Engineer: The target is a bacterial TfoX N-terminal domain-containing protein: MAIHDKTAERVRKALTKQKEVEEKKMFGGLCFMVNGKMCVCVREEELMFRIDPKDYESILEKKKARPMIHNGNLMKGFVFVSIEEVKPEKEFGYWMELALDYNKSAKASKKNTKRKVPIPKKTTKKK

The starting minibinder is: NFLIKRTRRQLEKLSRRIERAQRELERLERTGKGVTPSYMRELRYQMEKVMSDKFMLEIFIDNPMLGRIKKGYDRLEREVERLERMLERVR

A model of the two together, with the target as the first chain:
Amino acid sequence: MAIHDKTAERVRKALTKQKEVEEKKMFGGLCFMVNGKMCVCVREEELMFRIDPKDYESILEKKKARPMIHNGNLMKGFVFVSIEEVKPEKEFGYWMELALDYNKSAKASKKNTKRKVPIPKKTTKKK
Amino acid sequence: NFLIKRTRRQLEKLSRRIERAQRELERLERTGKGVTPSYMRELRYQMEKVMSDKFMLEIFIDNPMLGRIKKGYDRLEREVERLERMLERVR
């Protein structure tokens, strides 16, 4: 398993305030699912962040990040950032904030739908 | 869309197979019975591949790319079949 253990722990600590965090091995690393939605993945030398697709191209132009391509598919909104680049806490915080902000609006994986609540809630279940 | 709904149903069935495989792998990790560290690493790698491509297929279904959906499903099904055979060999 090619995971940078110190960085995985760093991410784990950054996510302590989130209600539901699951760790899954995907994409050659340890991926942190936050409230049923992929947020960040830690590999041996890189992190993968899921960010707002609307900001994707702008961020790639401004920051040292590279696009994610998987099985020949460009994955808009997914970027790789080297662990070296995020050694300063300010840089790490920047990326985590972007990912967590998008995570609040991202659609959950198939296992988390609001349609499962039998008693009506004030929140509409549009998703 | 008919193709999307059909693929969602197929993925639901495949997801149940994946869940069973996850439980078997977790059992093997707890017991350690008759499995070499090398083979356990192969099992973990295959499960990782399955989980990655399941996530990809879910993305393709939610943002419909019909050609990628079919290829994604066929790939995932082959990966699950391989994982199931690998788990059976150490049962």

Analyst: All structures here are computer models, and the effects on binding are predicted from them rather than measured.

Engineer: What does R68T do in the binder's third helix?

Analyst: It makes a poorer predicted binder. Arg68 hydrogen-bonds to and rests against target Asn73. Threonine is probably too short to reach, though the mutant has no reliable pose to confirm that.

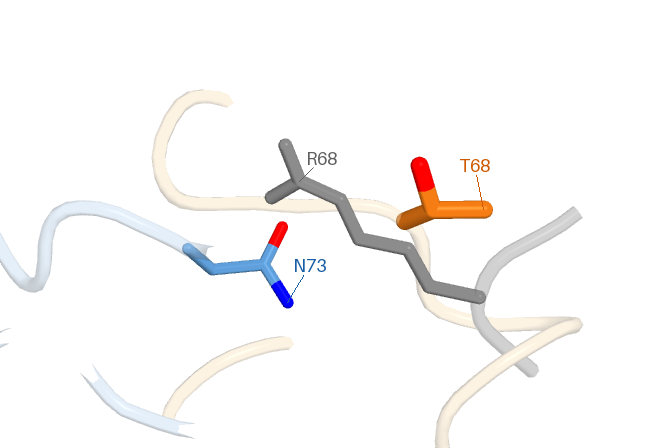
R68T near target Asn73, with the old side chain gray, the new one orange and target residues blue. These views use one predicted model apiece and draw its polar contacts as dashes; the description keeps to bonds found in a majority of the models.

Engineer: And R75V, along the same helix?

Analyst: This mutant is also a poorer predicted binder. Arg75 lies against target Asn71, a contact the smaller valine may lose, but the new pose is uncertain.

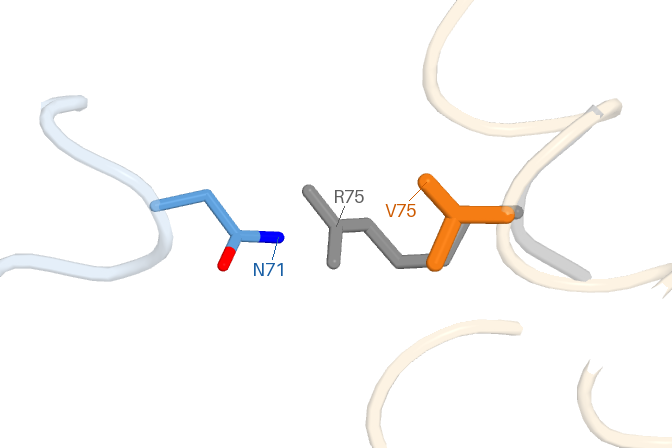
R75V beside target Asn71.

Engineer: What about D62Y in the second helix?

Analyst: The result is a far poorer predicted binder. Asp62 has no steady target contact and the mutant cannot be placed confidently, so contacts don't explain the drop.

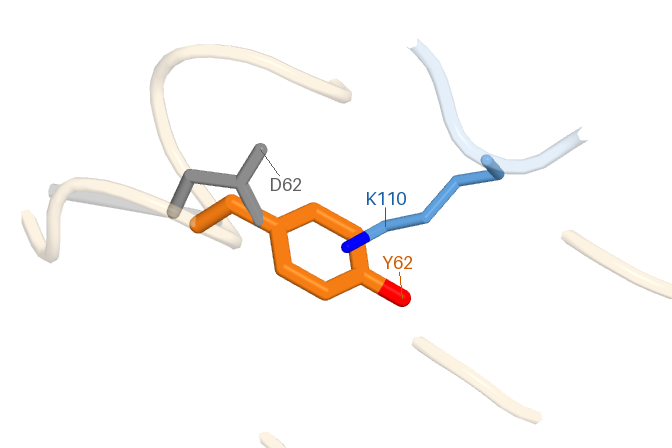
D62Y laid onto the parent's pose, with target Lys110.

Engineer: How does S52H fare?

Analyst: It is a much poorer predicted binder. Ser52 sits against target Phe27 and hydrogen-bonds to its backbone. The new pose is unresolved, but a histidine ring may crowd a spot suited to a small hydroxyl.

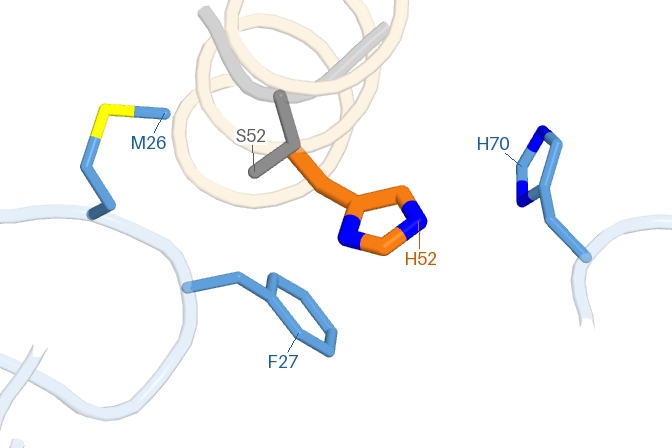
S52H with target Met26, Phe27 and His70.

Engineer: And M56R?

Analyst: That too gives a far poorer predicted binder. Met56 nestles among target Phe27, His70 and Met75. Burying a charge in that largely nonpolar patch is probably costly, although no dependable pose shows where arginine goes.

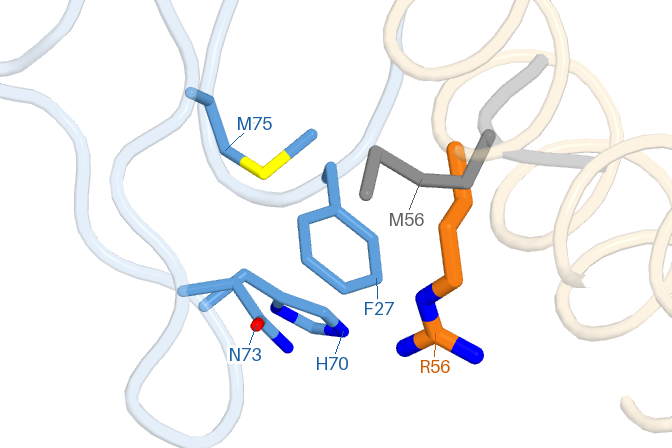
M56R among target Phe27, His70, Asn73 and Met75.

Engineer: What happens next door, with F55I?

Analyst: The mutant is a poorer predicted binder. Phe55 meets target Phe27, Met38 and Phe78. Isoleucine's placement is unclear, but its branched shape may fit these neighbors less well than a flat ring.

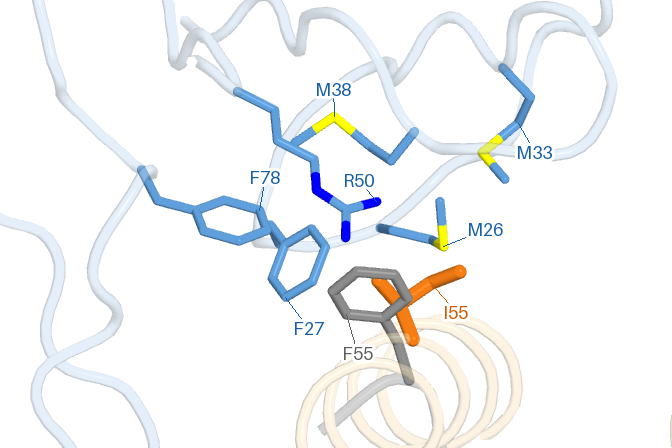
F55I with target residues including Phe27, Met38 and Phe78.

Engineer: What about F60L and D62S together?

Analyst: They yield a far poorer predicted binder. Phe60 touches target Asn73, while Asp62 has no lasting partner. With paired replacements and no trustworthy pose, neither can be singled out.

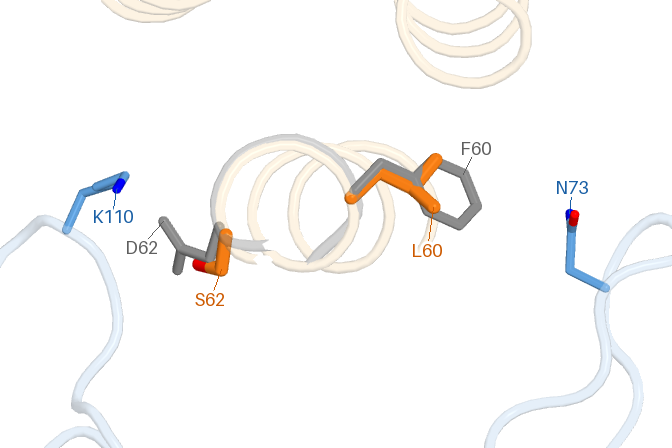
F60L and D62S laid onto the parent's pose, with target Asn73 and Lys110.

Engineer: And D53P?

Analyst: It is a much poorer predicted binder, and the starting design remains the parent sequence. Asp53 hydrogen-bonds to target His70 and Asn71. The mutant's pose is uncertain, but proline lacks the carboxylate and may also distort the second helix.

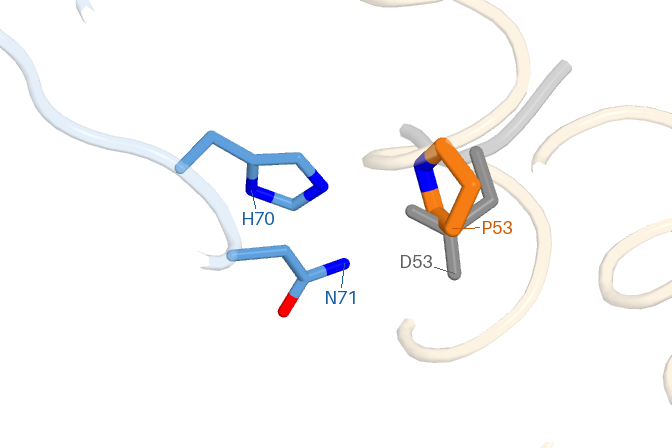
D53P beside target His70 and Asn71.

Engineer: What does I61L do?

Analyst: It gives a far better predicted binder and becomes the parent sequence. Neither side chain steadily touches the target, so contacts don't explain the gain. Leucine favors helices more than isoleucine does, and might stabilize the second helix or its packing within the binder.

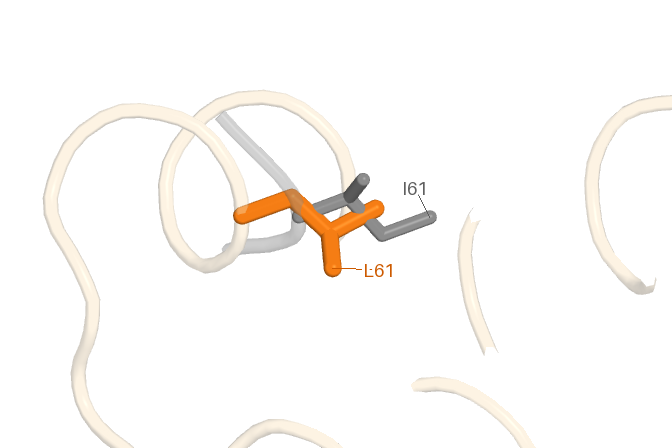
I61L, with no target residue close enough to draw.

Engineer: How about R16Y with I59F?

Analyst: This mutant is a better predicted binder, and both replacements join the parent sequence. Ile59 touches target Met75, whereas Phe59 also reaches target Phe78. Binder position 16, in the first helix, has no steady target contact before or after. The added aromatic packing is a plausible cause, but neither replacement is tested alone.

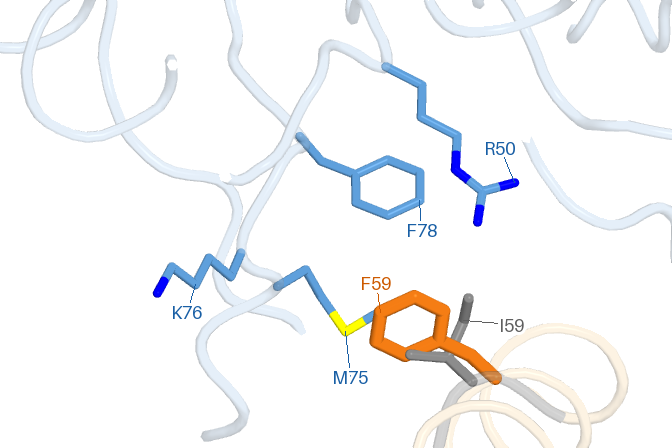
I59F with target Arg50, Met75, Lys76 and Phe78.

Engineer: And M51W with S52V?

Analyst: The pair makes a far poorer predicted binder. Trp51 keeps methionine's contact with target Met26 and adds Lys24. Val52 touches target Met26, Phe27 and His70 but lacks serine's bond to the Phe27 backbone.

The binder shifts: its Phe55 gains target Met26 and Met75, its Asp53 loses the bonds to target His70 and Asn71, and its Arg68 stops resting against target Asn73. The extra packing apparently cannot repay the lost hydrogen bonds, whichever replacement is responsible.

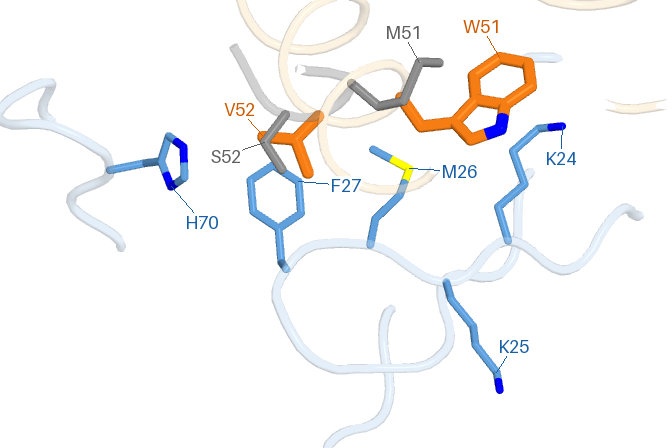
M51W and S52V with target Lys24, Lys25, Met26, Phe27 and His70.

Engineer: What comes of F55L?

Analyst: A much poorer predicted binder. Leucine retains target Phe27, Met38 and Phe78 and adds Met26, while binder Met51 picks up target Lys24, so the contacts alone don't account for it. Taken with F55I, this suggests the patch prefers an aromatic ring.

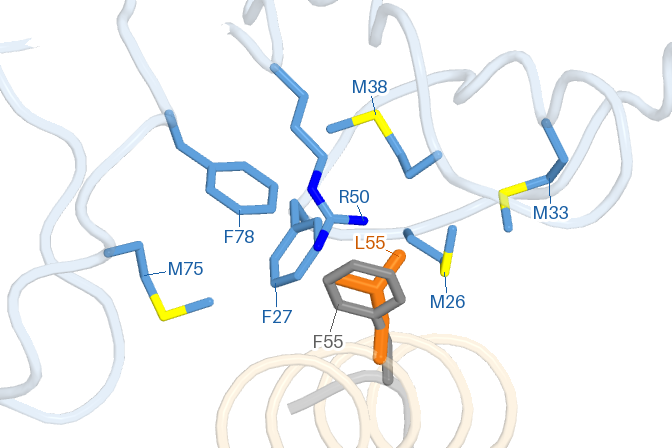
F55L with target residues including Met26, Phe27, Met38 and Phe78.

Engineer: How do E48F and R68S fare together?

Analyst: They produce a far poorer predicted binder. Glu48 touches target Met26 and hydrogen-bonds to the Gly28 backbone. In a shifted pose, Phe48 lies against target Met1, Lys25 and Gly28 without that bond, and Ser68 loses arginine's hold on target Asn73. Either loss could matter.

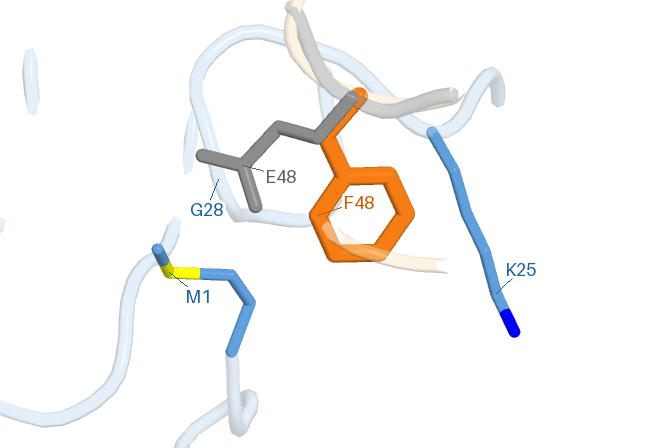
E48F with target Met1, Lys25 and Gly28, the old binder laid onto the new pose.

Engineer: And M56Y?

Analyst: It is a far poorer predicted binder. Tyrosine keeps methionine's contacts with target Phe27, His70 and Met75, and trades Asn73 for Met68. The binder moves, its Asp53 losing the bonds to target His70 and Asn71, and its Arg75 leaving that same asparagine. The rigid ring probably cannot settle where flexible methionine does.

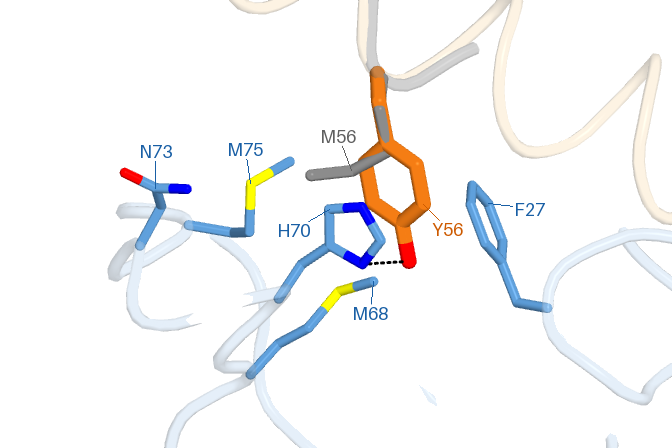
M56Y among target Phe27, Met68, His70, Asn73 and Met75.

Engineer: What about E48D?

Analyst: This one is a better predicted binder and becomes the parent sequence. Asp48 keeps glutamate's contact with target Met26 and bond to the Gly28 backbone, adding a bond to the target's Phe27 backbone and contact with its Met1. Target Met26 also gains binder Phe55 and loses binder Met51. The shorter side chain seems to position the carboxylate better against this loop.

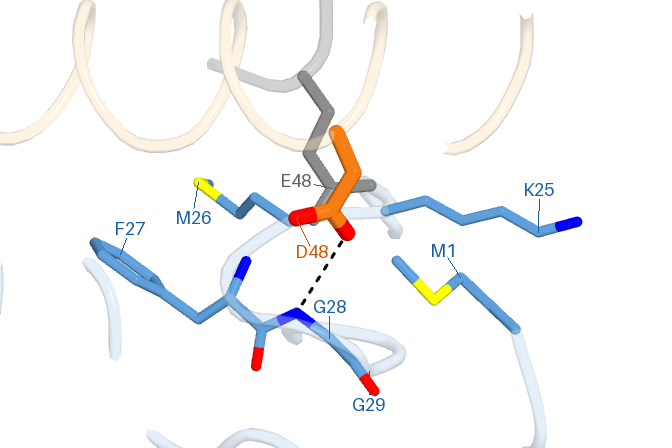
E48D with target Met1 and Lys25 through Gly29.

Engineer: And R68K?

Analyst: It is a comparable predicted binder, so the parent sequence keeps arginine. Lysine preserves the hydrogen bond to target Asn73 and also leans against it, suggesting that either long, positively charged donor serves.

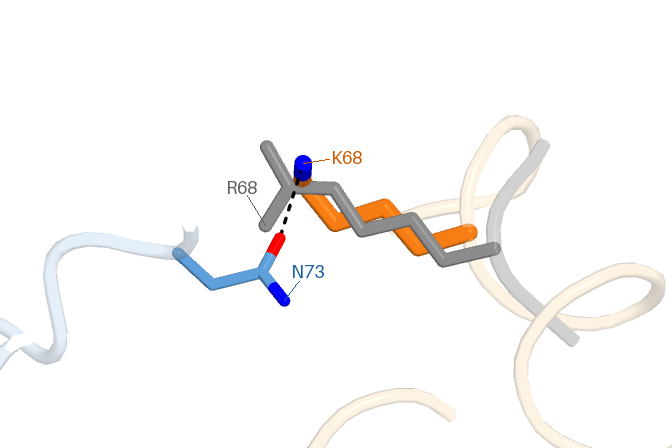
R68K beside target Asn73.

Engineer: What do D48N and S52V do together?

Analyst: They make a much poorer predicted binder. Asn48 loses aspartate's backbone bonds and only grazes target Lys25, Met26 and Phe27. Val52 touches target Phe27 and His70 without serine's bond. As the pose changes, binder Asp53 and Arg75 let go of target Asn71, and binder Met56 leaves target Phe27. Losing the grip on the loop backbone is a likely cause, though the replacements' effects cannot be separated.

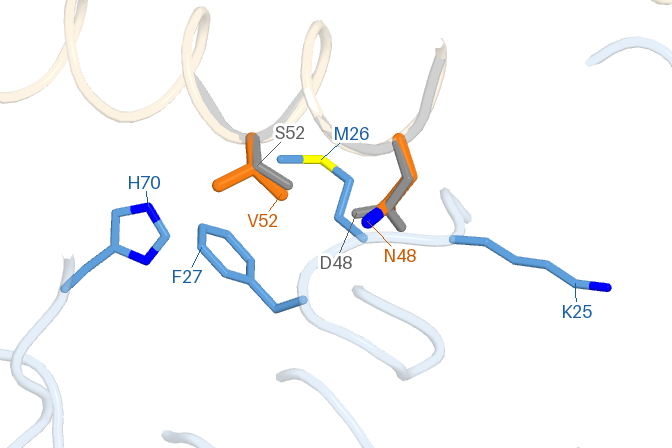
D48N and S52V with target Lys25, Met26, Phe27 and His70, the old binder laid onto the new pose.

Engineer: Which sequence ranks highest overall?

Analyst: The one carrying R16Y, E48D, I59F and I61L, a far better predicted binder than the start, with a confidently modelled interface: NFLIKRTRRQLEKLSYRIERAQRELERLERTGKGVTPSYMRELRYQMDKVMSDKFMLEFFLDNPMLGRIKKGYDRLEREVERLERMLERVR

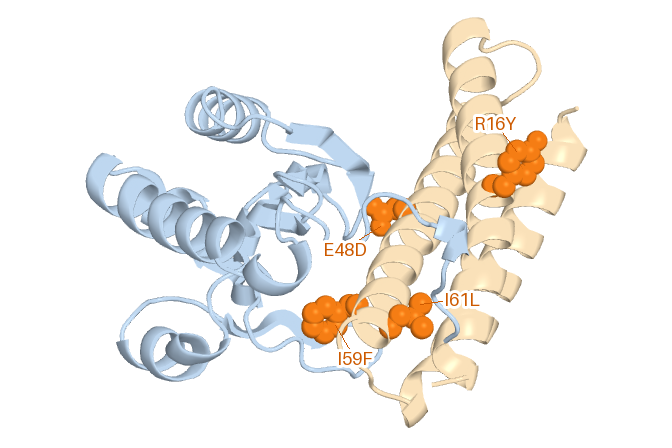
The final complex, with the target pale blue, the binder pale orange and side chains that differ from the start as orange spheres.

Engineer: What does this target want from a binder?

Analyst: The predictions favor a helix combining polar anchors with a hydrophobic face. Short hydrogen-bonding side chains, binder Asp48 and Ser52, hold the backbone of the target's Phe27–Gly28 loop, while binder Asp53 bonds to target His70 and Asn71. Aromatic Phe55 and Phe59 and flexible Met56 on the binder cover the target's Phe27, Met38, Met75 and Phe78.

In the binder's third helix, they favor arginine or lysine at 68 for target Asn73, and arginine at 75 for target Asn71. Leucine is preferred at binder position 61 despite having no steady target contact.

They disfavor proline at binder position 53, aliphatic replacements at 55, charge or a bulky ring at 56, tyrosine at 62, and short side chains at 68 or 75. Mutants that trade the hydrogen bonds at 48 or 52 for more packing are also poorer predicted binders.